# Nanobody substitutions against Cas2

The target was the CRISPR-associated endoribonuclease Cas2 from Thermotogae.

Target sequence: MYLIMIYDVNKKRVGKVLKVARKYLKWVQNSVLEGKITKSNFETLRNQILSIIDEDEDTIYWYILEPEFVPYRKIYGNKKINVTNII

Starting nanobody, numbered sequentially along the chain: QLQLVESGGGLVQPGGSLRLSCAASGFTFGNYSAAWVRQPHGKGLEYIATITRVDDGKYYSDSVKGRFTISRDNAKNTLYLQMNSLKPEDTAMYYCARLDFTPGGLFSYKGQGTQVTVSS

The two are predicted to dock like this:
Amino acid sequence: MYLIMIYDVNKKRVGKVLKVARKYLKWVQNSVLEGKITKSNFETLRNQILSIIDEDEDTIYWYILEPEFVPYRKIYGNKKINVTNII
Amino acid sequence: QLQLVESGGGLVQPGGSLRLSCAASGFTFGNYSAAWVRQPHGKGLEYIATITRVDDGKYYSDSVKGRFTISRDNAKNTLYLQMNSLKPEDTAMYYCARLDFTPGGLFSYKGQGTQVTVSS
Repeated sequence: MYLIMIYDVNKKRVGKVLKVARKYLKWVQNSVLEGKITKSNFETLRNQILSIIDEDEDTIYWYILEPEFVPYRKIYGNKKINVTNII
Repeated sequence: QLQLVESGGGLVQPGGSLRLSCAASGFTFGNYSAAWVRQPHGKGLEYIATITRVDDGKYYSDSVKGRFTISRDNAKNTLYLQMNSLKPEDTAMYYCARLDFTPGGLFSYKGQGTQVTVSS
């Protein structure tokens, strides 16, 4: 699958978030990492990120491209809402 | 000014082929993920193919997988859709899109579209 990770993380934690995320994803622009990832590695990445962030202050947005080409957004942290905005 | 211009649509018989082009101006197309979407008359937009900015990964909807091929030529700043084995169900307005993923949602810039009509 292809994963897009967008982060809004406090500066005191963002360095650790990036260190973890860059093991799996390419940092393509400010606050955005993307890349091809296995489902197993996504679960590992997600769990590692969740262990670092403060759910009261920090937010992670995930966009997922599946083989069926169905964009799926997940939000962890401040807000857990699944939204697909395709224009 | 950001602009996307689709071309290459037309009338074809079932089983025929077309190649769509999308010329971009005002930005470097190769720095973005891009997609082809289509809109059958009176229906919503359907994603059909995506090319990703990391490693040029190619993703297809099940309705077109094995028949359509997305590609791009960064030297010409142009996105392509090769459509083979066309069916009447492929009749739609076709748009190319630049994909901008944000916290607020997926935003895309698309052109005016090019009509593809497949009739028996």

Binding was never measured; all structures and outcomes here are computed predictions.

## Step 1: T102S and G104P

The binder's Thr102 made a backbone hydrogen bond to target Tyr63, while its Gly104 only grazed target Arg73 and Asn85. With T102S and G104P, the nanobody was likely a far poorer binder than the starting design, which remained the current lead.

The variant could not be placed reliably on Cas2. Proline restricts the backbone where glycine leaves it free, and serine lacks threonine's methyl group, so either substitution could have disturbed the loop.

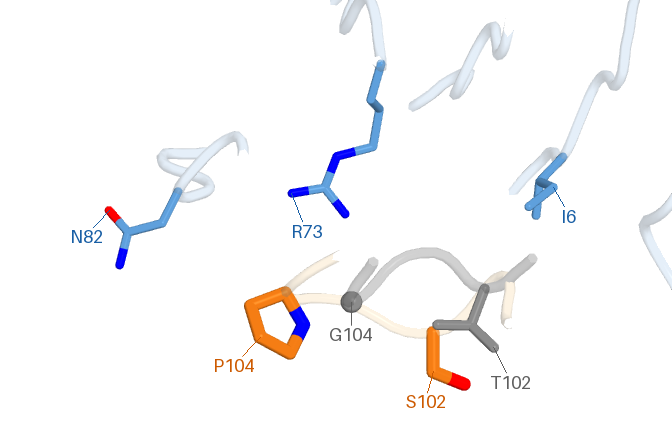
G104P and T102S with target Ile6, Arg73 and Asn82; in close-ups, old side chains are gray, new ones orange and target residues blue. These views use one predicted model apiece and draw its polar contacts as dashes; some don't hold up in repeat predictions, and the text doesn't count them.

## Step 2: S108E

Ser108 of the binder made only glancing contact with target Ile87. S108E was predicted to leave the nanobody a much weaker binder than the current lead.

No dependable complex emerged. Ile87 is hydrophobic and ends the target chain, so its side chain and terminal carboxylate may both have been poor neighbors for glutamate.

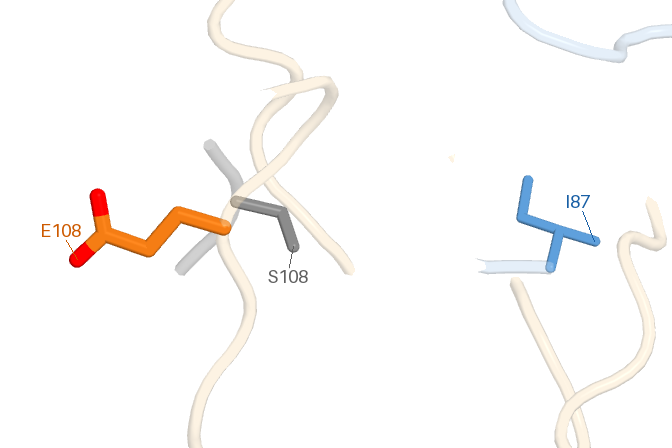
S108E beside target Ile87.

## Step 3: S33N

The binder's Ser33 scarcely reached target Tyr2 and Glu34. Against Cas2, the S33N variant performed better than the current lead in the predictions, and replaced it.

Asn33 formed a hydrogen bond to target Glu34. Asparagine extends farther than serine, which probably brought a donor within range of the carboxylate.

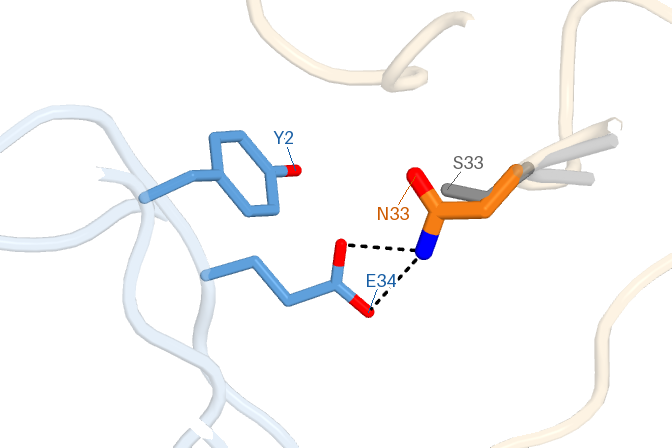
S33N with target Tyr2 and Glu34.

## Step 4: D55E and P103G

Binder Asp55 rested against target Tyr2. Binder Pro103 lay against target Ile6 and Tyr61 and made a backbone hydrogen bond to target Arg73. Compared with the current lead, the computed outcome of D55E with P103G was strongly negative for binding.

The variant had no convincing binding mode. Removing the proline ring or lengthening the acidic side chain could have been responsible; this step did not separate them.

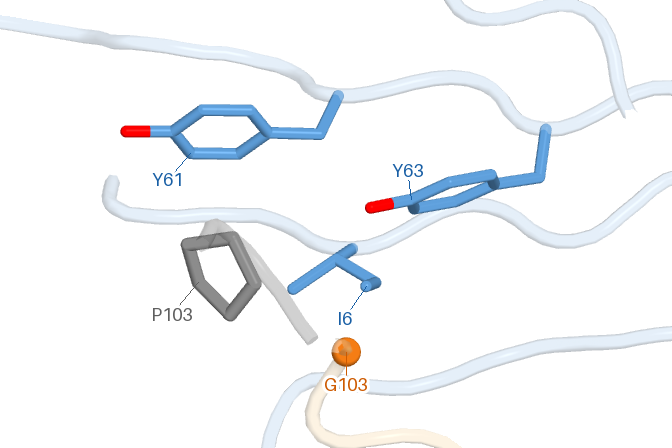
P103G overlaid on the earlier design's pose, with target Ile6, Tyr61 and Tyr63.

## Step 5: P103G

P103G alone removed the binder's proline ring from beside target Ile6 and Tyr61. It probably left the nanobody binding far less tightly than the current lead.

Placement on the target was again uncertain, so D55E was not needed for a large loss. Proline likely supplied both a nonpolar surface and a constraint on the loop's shape, and glycine offers neither.

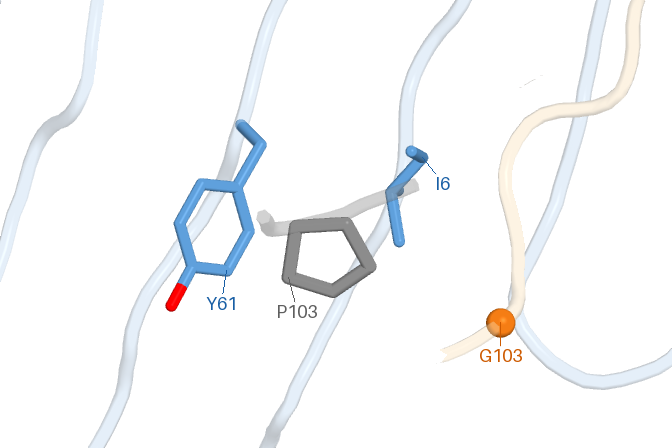
P103G laid onto the earlier design's pose, with target Ile6 and Tyr61.

## Step 6: T102W and P103M

These substitutions enlarged the binder's Thr102, whose backbone bonded to target Tyr63, and its Pro103, which contacted target Ile6, Tyr61 and Arg73. The result was likely a much poorer binder than the current lead.

No trustworthy interface was obtained. The bulkier side chains may have crowded the target's strands, or the loop may have lost its shape without proline.

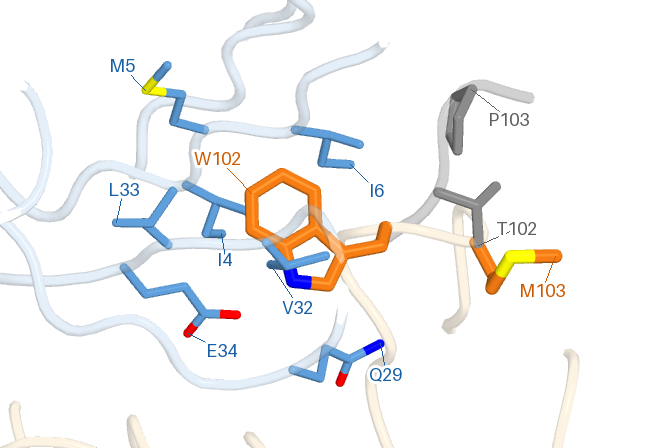
P103M and T102W on the earlier design's pose, with target Ile4, Met5, Ile6, Gln29, Val32, Leu33 and Glu34.

## Step 7: F101L and L106F

In the current lead, Phe101 sat against target Ile4, Tyr63 and Pro71, and Leu106 against target Ile87. F101L with L106F was expected to leave the nanobody a far weaker binder.

The variant found no well-defined position on Cas2. Overall composition was unchanged, which suggests that shape mattered: leucine may have underfilled the first site, or phenylalanine overfilled the second.

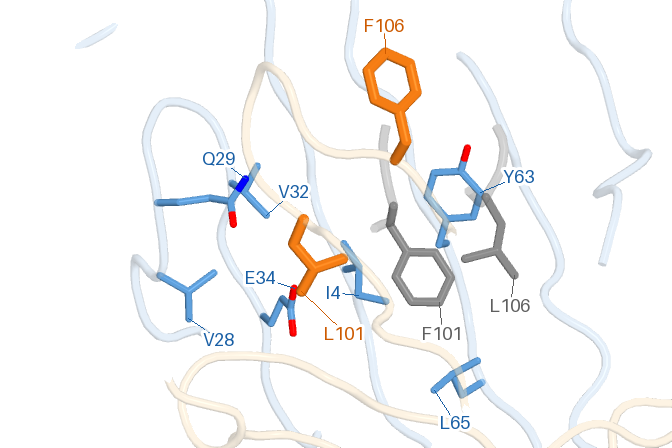
F101L and L106F on the earlier design's pose, with target Ile4, Val28, Gln29, Val32, Glu34, Tyr63 and Leu65.

## Step 8: G105D

The binder's Gly105 hydrogen-bonded through its backbone to target Tyr63. In the modelling, the G105D variant performed far worse than the current lead.

Its contacts could not be assigned with confidence. A backbone lying this close to the target may leave little room for a side chain, especially a charged one that is costly to take out of water.

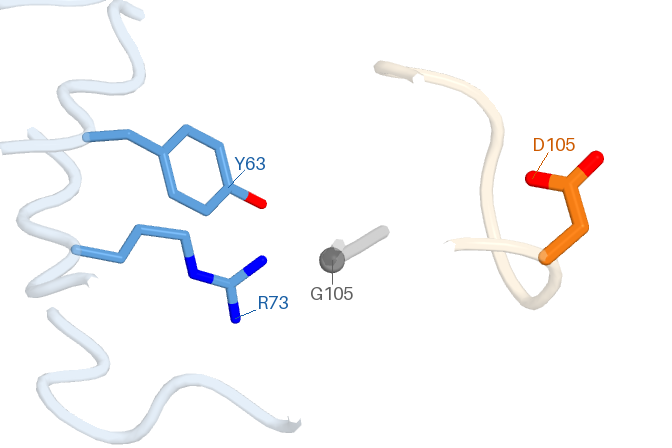
G105D on the earlier design's pose, with target Tyr63 and Arg73.

## Step 9: T50S

Thr50 of the binder leaned on target Phe69, a loop residue. Relative to the current lead, the computed effect of T50S was sharply negative for binding.

No reliable arrangement of the two proteins remained. Serine keeps the hydroxyl but lacks the methyl group, which may have been needed to meet the aromatic ring or to support neighboring binder side chains.

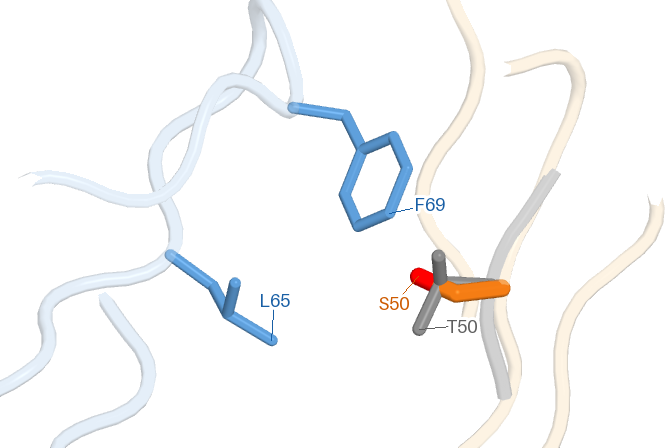
T50S on the earlier design's pose, with target Leu65 and Phe69.

## Step 10: T102S

T102S by itself trimmed the binder's Thr102, which was linked to target Tyr63 by a backbone hydrogen bond. It probably left the nanobody holding Cas2 much less tightly than the current lead.

The complex was poorly defined. Serine could make the same backbone bond, so that contact did not explain the loss. Threonine's branched side chain may have steadied the loop or filled space that serine could not.

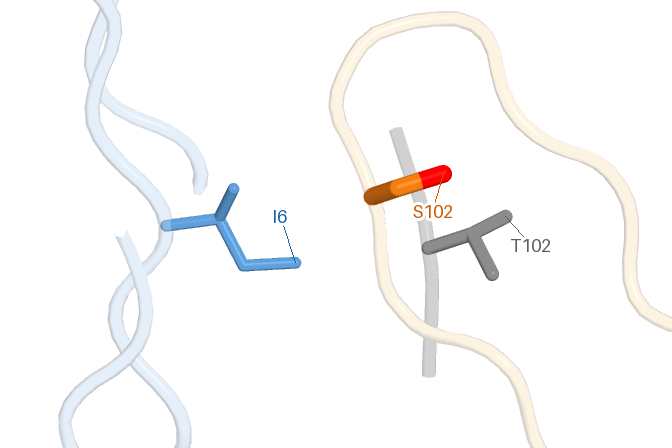
T102S beside target Ile6.

## Step 11: T52S and V54E

Binder Thr52 touched target Tyr2. Binder Val54 made a backbone hydrogen bond to that tyrosine and nestled among target Tyr2, Lys26, Glu34 and Gly35. T52S with V54E likely gave a far poorer binder than the current lead.

No credible docking resulted. The new glutamate may have been repelled by target Glu34 despite the nearby lysine, although the smaller side chain at binder position 52 could also have contributed.

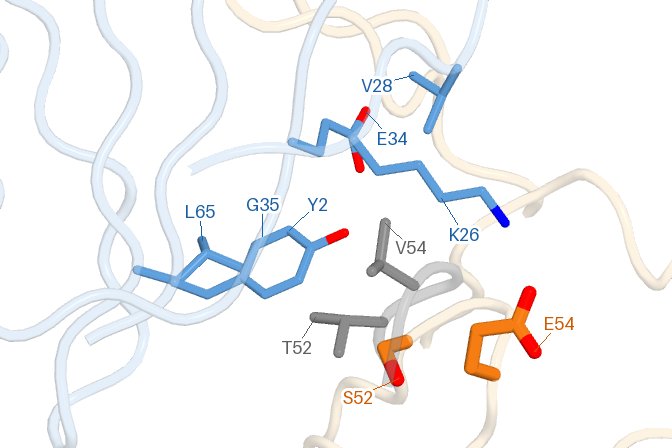
V54E and T52S on the earlier design's pose, with target Tyr2, Lys26, Val28, Glu34, Gly35 and Leu65.

## Step 12: T102M

T102M put a long, flexible side chain in place of binder Thr102, a backbone partner of target Tyr63. It was predicted to leave the nanobody a weaker binder than the current lead.

Met102 kept the backbone bond. Elsewhere, binder Tyr47 gained contact with target Pro71, and binder Val54 lost contact with target Gly35. The loss was milder than with serine, suggesting that nonpolar bulk partly substituted for threonine's compact, branched shape.

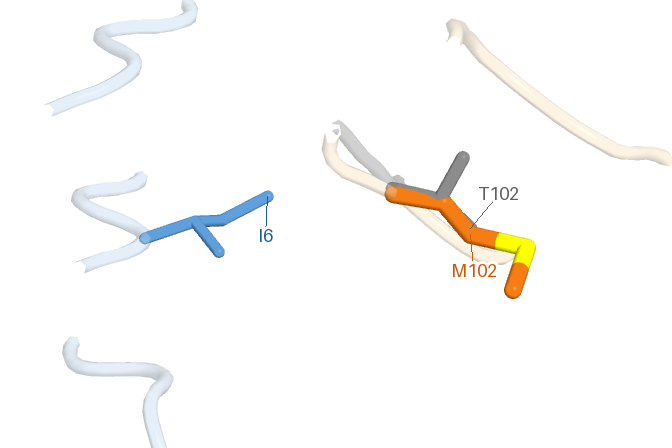
T102M beside target Ile6.

## Step 13: N33W and V54M

The binder's Asn33 hydrogen-bonded to target Glu34, while its Val54 touched target Tyr2, Lys26, Glu34 and Gly35 and made a backbone bond to the tyrosine. Against Cas2, the double variant was predicted to perform worse than the current lead.

Trp33 kept a hydrogen bond to target Glu34 and spread across target Tyr2, Ile4, Leu65 and Phe69. However, the binder shifted, its Met54 held no consistent contact, and its Tyr59 left target Tyr2. The added packing apparently did not repay those losses, though neither substitution was tested alone.

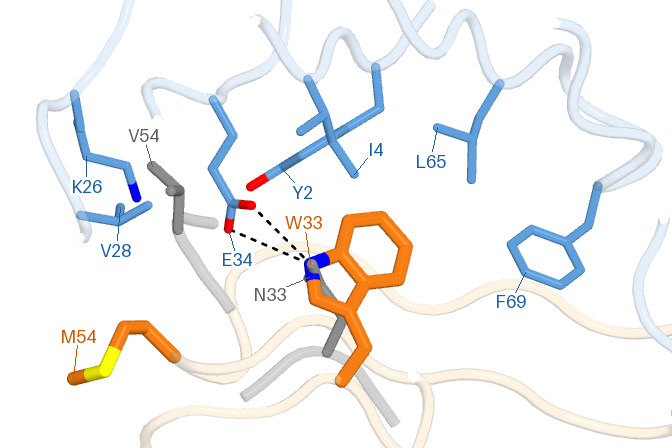
N33W and V54M with target Tyr2, Ile4, Lys26, Val28, Glu34, Leu65 and Phe69.

## Step 14: P103Y and L106Q

Binder Pro103 met target Ile6, Tyr61 and Arg73, and binder Leu106 lay against target Ile87. Set against the current lead, P103Y with L106Q was computed to be strongly negative for binding.

The variant's orientation on Cas2 was unresolved. Tyrosine may have been too large for the proline's site, and polar glutamine a poor partner for isoleucine; their shares of the loss were unknown.

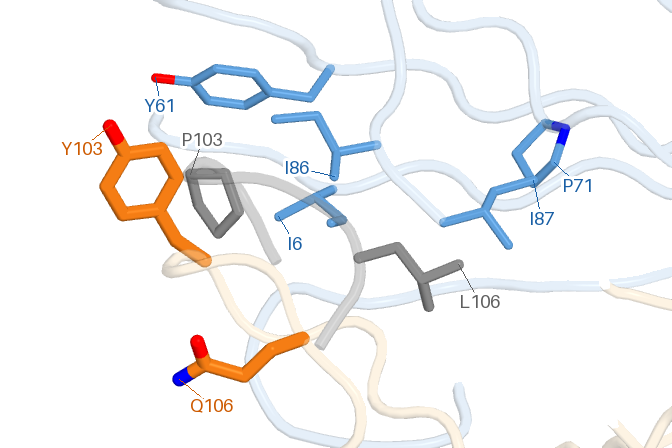
P103Y and L106Q on the earlier design's pose, with target Ile6, Tyr61, Pro71, Ile86 and Ile87.

## Step 15: G30S and K58P

Neither Gly30 nor Lys58 of the binder had a persistent contact with Cas2. G30S with K58P probably left the nanobody binding far less tightly than the current lead.

No reliable complex was found, and direct contacts offered no explanation. Proline lacks a backbone hydrogen-bond donor and may have distorted the strand carrying binder Tyr59, or position 30 may have needed glycine's flexibility.

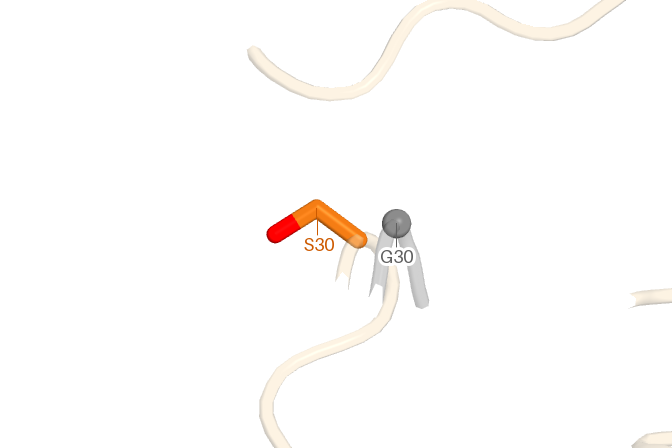
G30S on the earlier design's pose, with no target residue close enough to be drawn.

## Step 16: P103T

P103T placed a small, branched residue where the binder's proline had packed with target Ile6 and Tyr61 and bonded through its backbone to target Arg73. The variant was likely a much poorer binder than the current lead.

It could not be docked with confidence. Threonine is close to proline in size, so the ring's rigidity and nonpolar character probably mattered more than volume alone.

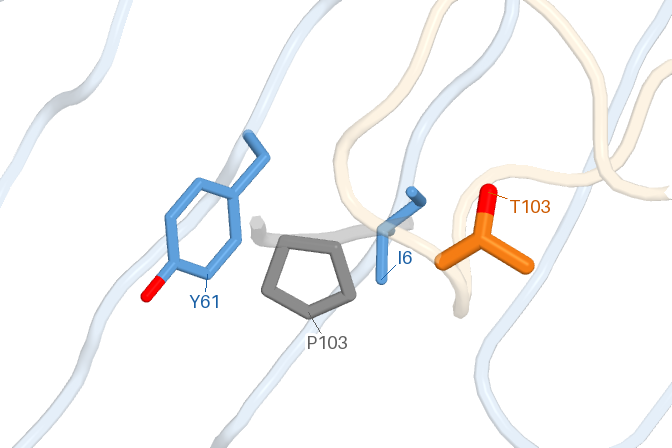
P103T on the earlier design's pose, with target Ile6 and Tyr61.

## Step 17: G57V

The binder's Gly57 had no lasting contact with the target. G57V was predicted to leave the nanobody a stronger binder, and it joined S33N in the current lead.

Val57 packed against target Tyr2, and binder Tyr59 picked up contact with target Leu65. Valine probably helped by putting nonpolar surface beside an aromatic ring that glycine could not reach.

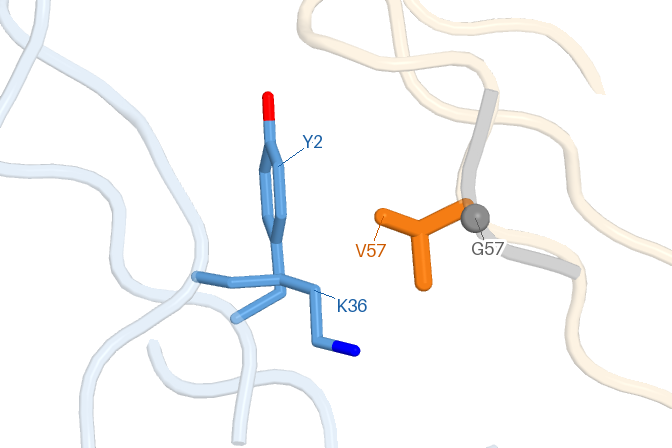
G57V with target Tyr2 and Lys36.

## Step 18: Y59F and T102G

Binder Tyr59 now lay along target Tyr2, Leu65, Glu66 and Pro67, and binder Thr102 retained its backbone bond to target Tyr63. The variant carrying Y59F and T102G performed far worse than the current lead in the predictions.

No clear binding mode survived. Given the result with T102S, removing the threonine side chain entirely was a plausible cause, but loss of the tyrosine hydroxyl could not be excluded.

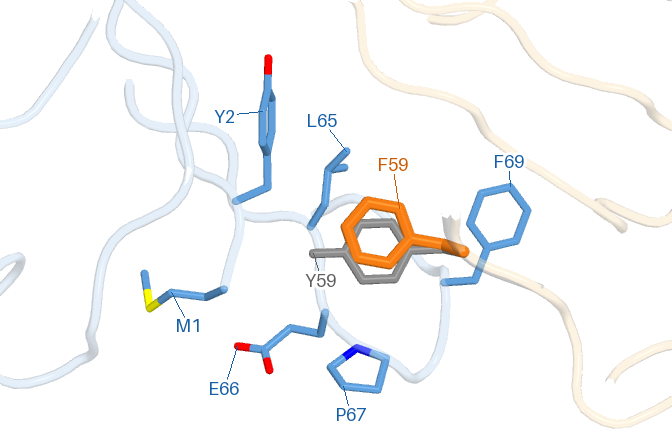
Y59F on the earlier design's pose, with target Met1, Tyr2, Leu65, Glu66, Pro67 and Phe69.

## Step 19: T52M and F107Q

The binder's Thr52 rested on target Tyr2, while its Phe107 made no stable contact with Cas2. The computed outcome of T52M with F107Q was positive for binding relative to the current lead, and both were carried forward.

Met52 still touched target Tyr2, and Gln107 remained without a regular partner. Binder Tyr59 gained a hydrogen bond to the backbone of target Leu65, while binder Phe101 lost contact with that leucine. Methionine may have fitted the target tyrosine better, or glutamine may have suited its loop; neither could be credited alone.

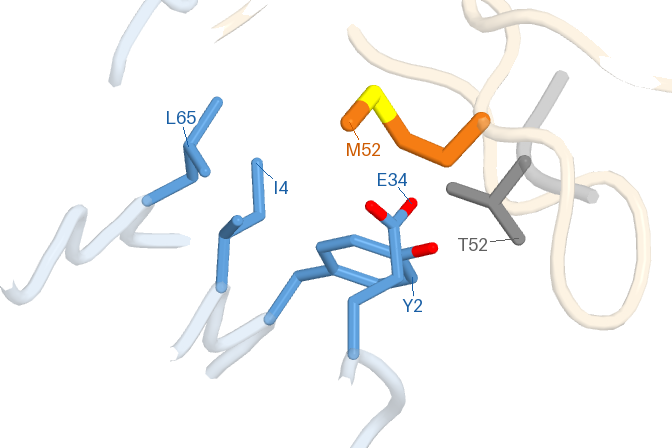
T52M with target Tyr2, Ile4, Glu34 and Leu65.

## Final design

The best design of the series came from step 19 and carried S33N, T52M, G57V and F107Q. It was predicted to bind far better than the start, with a confidently modelled interface.

Final sequence: QLQLVESGGGLVQPGGSLRLSCAASGFTFGNYNAAWVRQPHGKGLEYIATIMRVDDVKYYSDSVKGRFTISRDNAKNTLYLQMNSLKPEDTAMYYCARLDFTPGGLQSYKGQGTQVTVSS

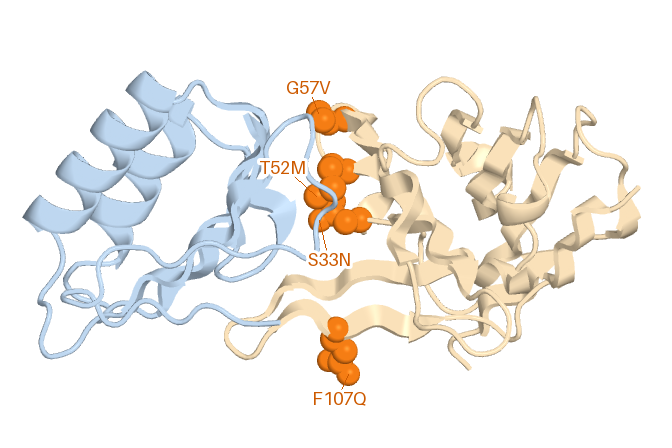
The whole final complex, with the target pale blue, the binder pale orange and side chains that differ from the start as orange spheres.

## What Cas2 wants from a binder

The predictions favored surrounding target Tyr2 with nonpolar and aromatic side chains: binder Met52, Val54, Val57 and Tyr59, the last also bonding to the backbone of target Leu65. Target Glu34 was best served by polar partners, with a hydrogen bond from binder Asn33 and a salt bridge from binder Arg53. That arginine, which was never varied, also bonded to target Gln29.

In the binder's long loop, the predictions favored aromatic Phe101 against target Ile4, Tyr63 and Pro71, and rigid Pro103 against target Ile6 and Tyr61. The loop's branched Thr102 and minimal Gly105 supplied backbone hydrogen bonds to target Tyr63.

The predictions argued against replacing binder Thr102 or Pro103, trimming Thr50 to serine, or placing acidic residues at binder positions 105 and 108. Substitutions at binder Val54, Lys58, Tyr59, Phe101, Gly104 and Leu106 also accompanied predicted losses, but were tried only in pairs, so the case against each was less certain.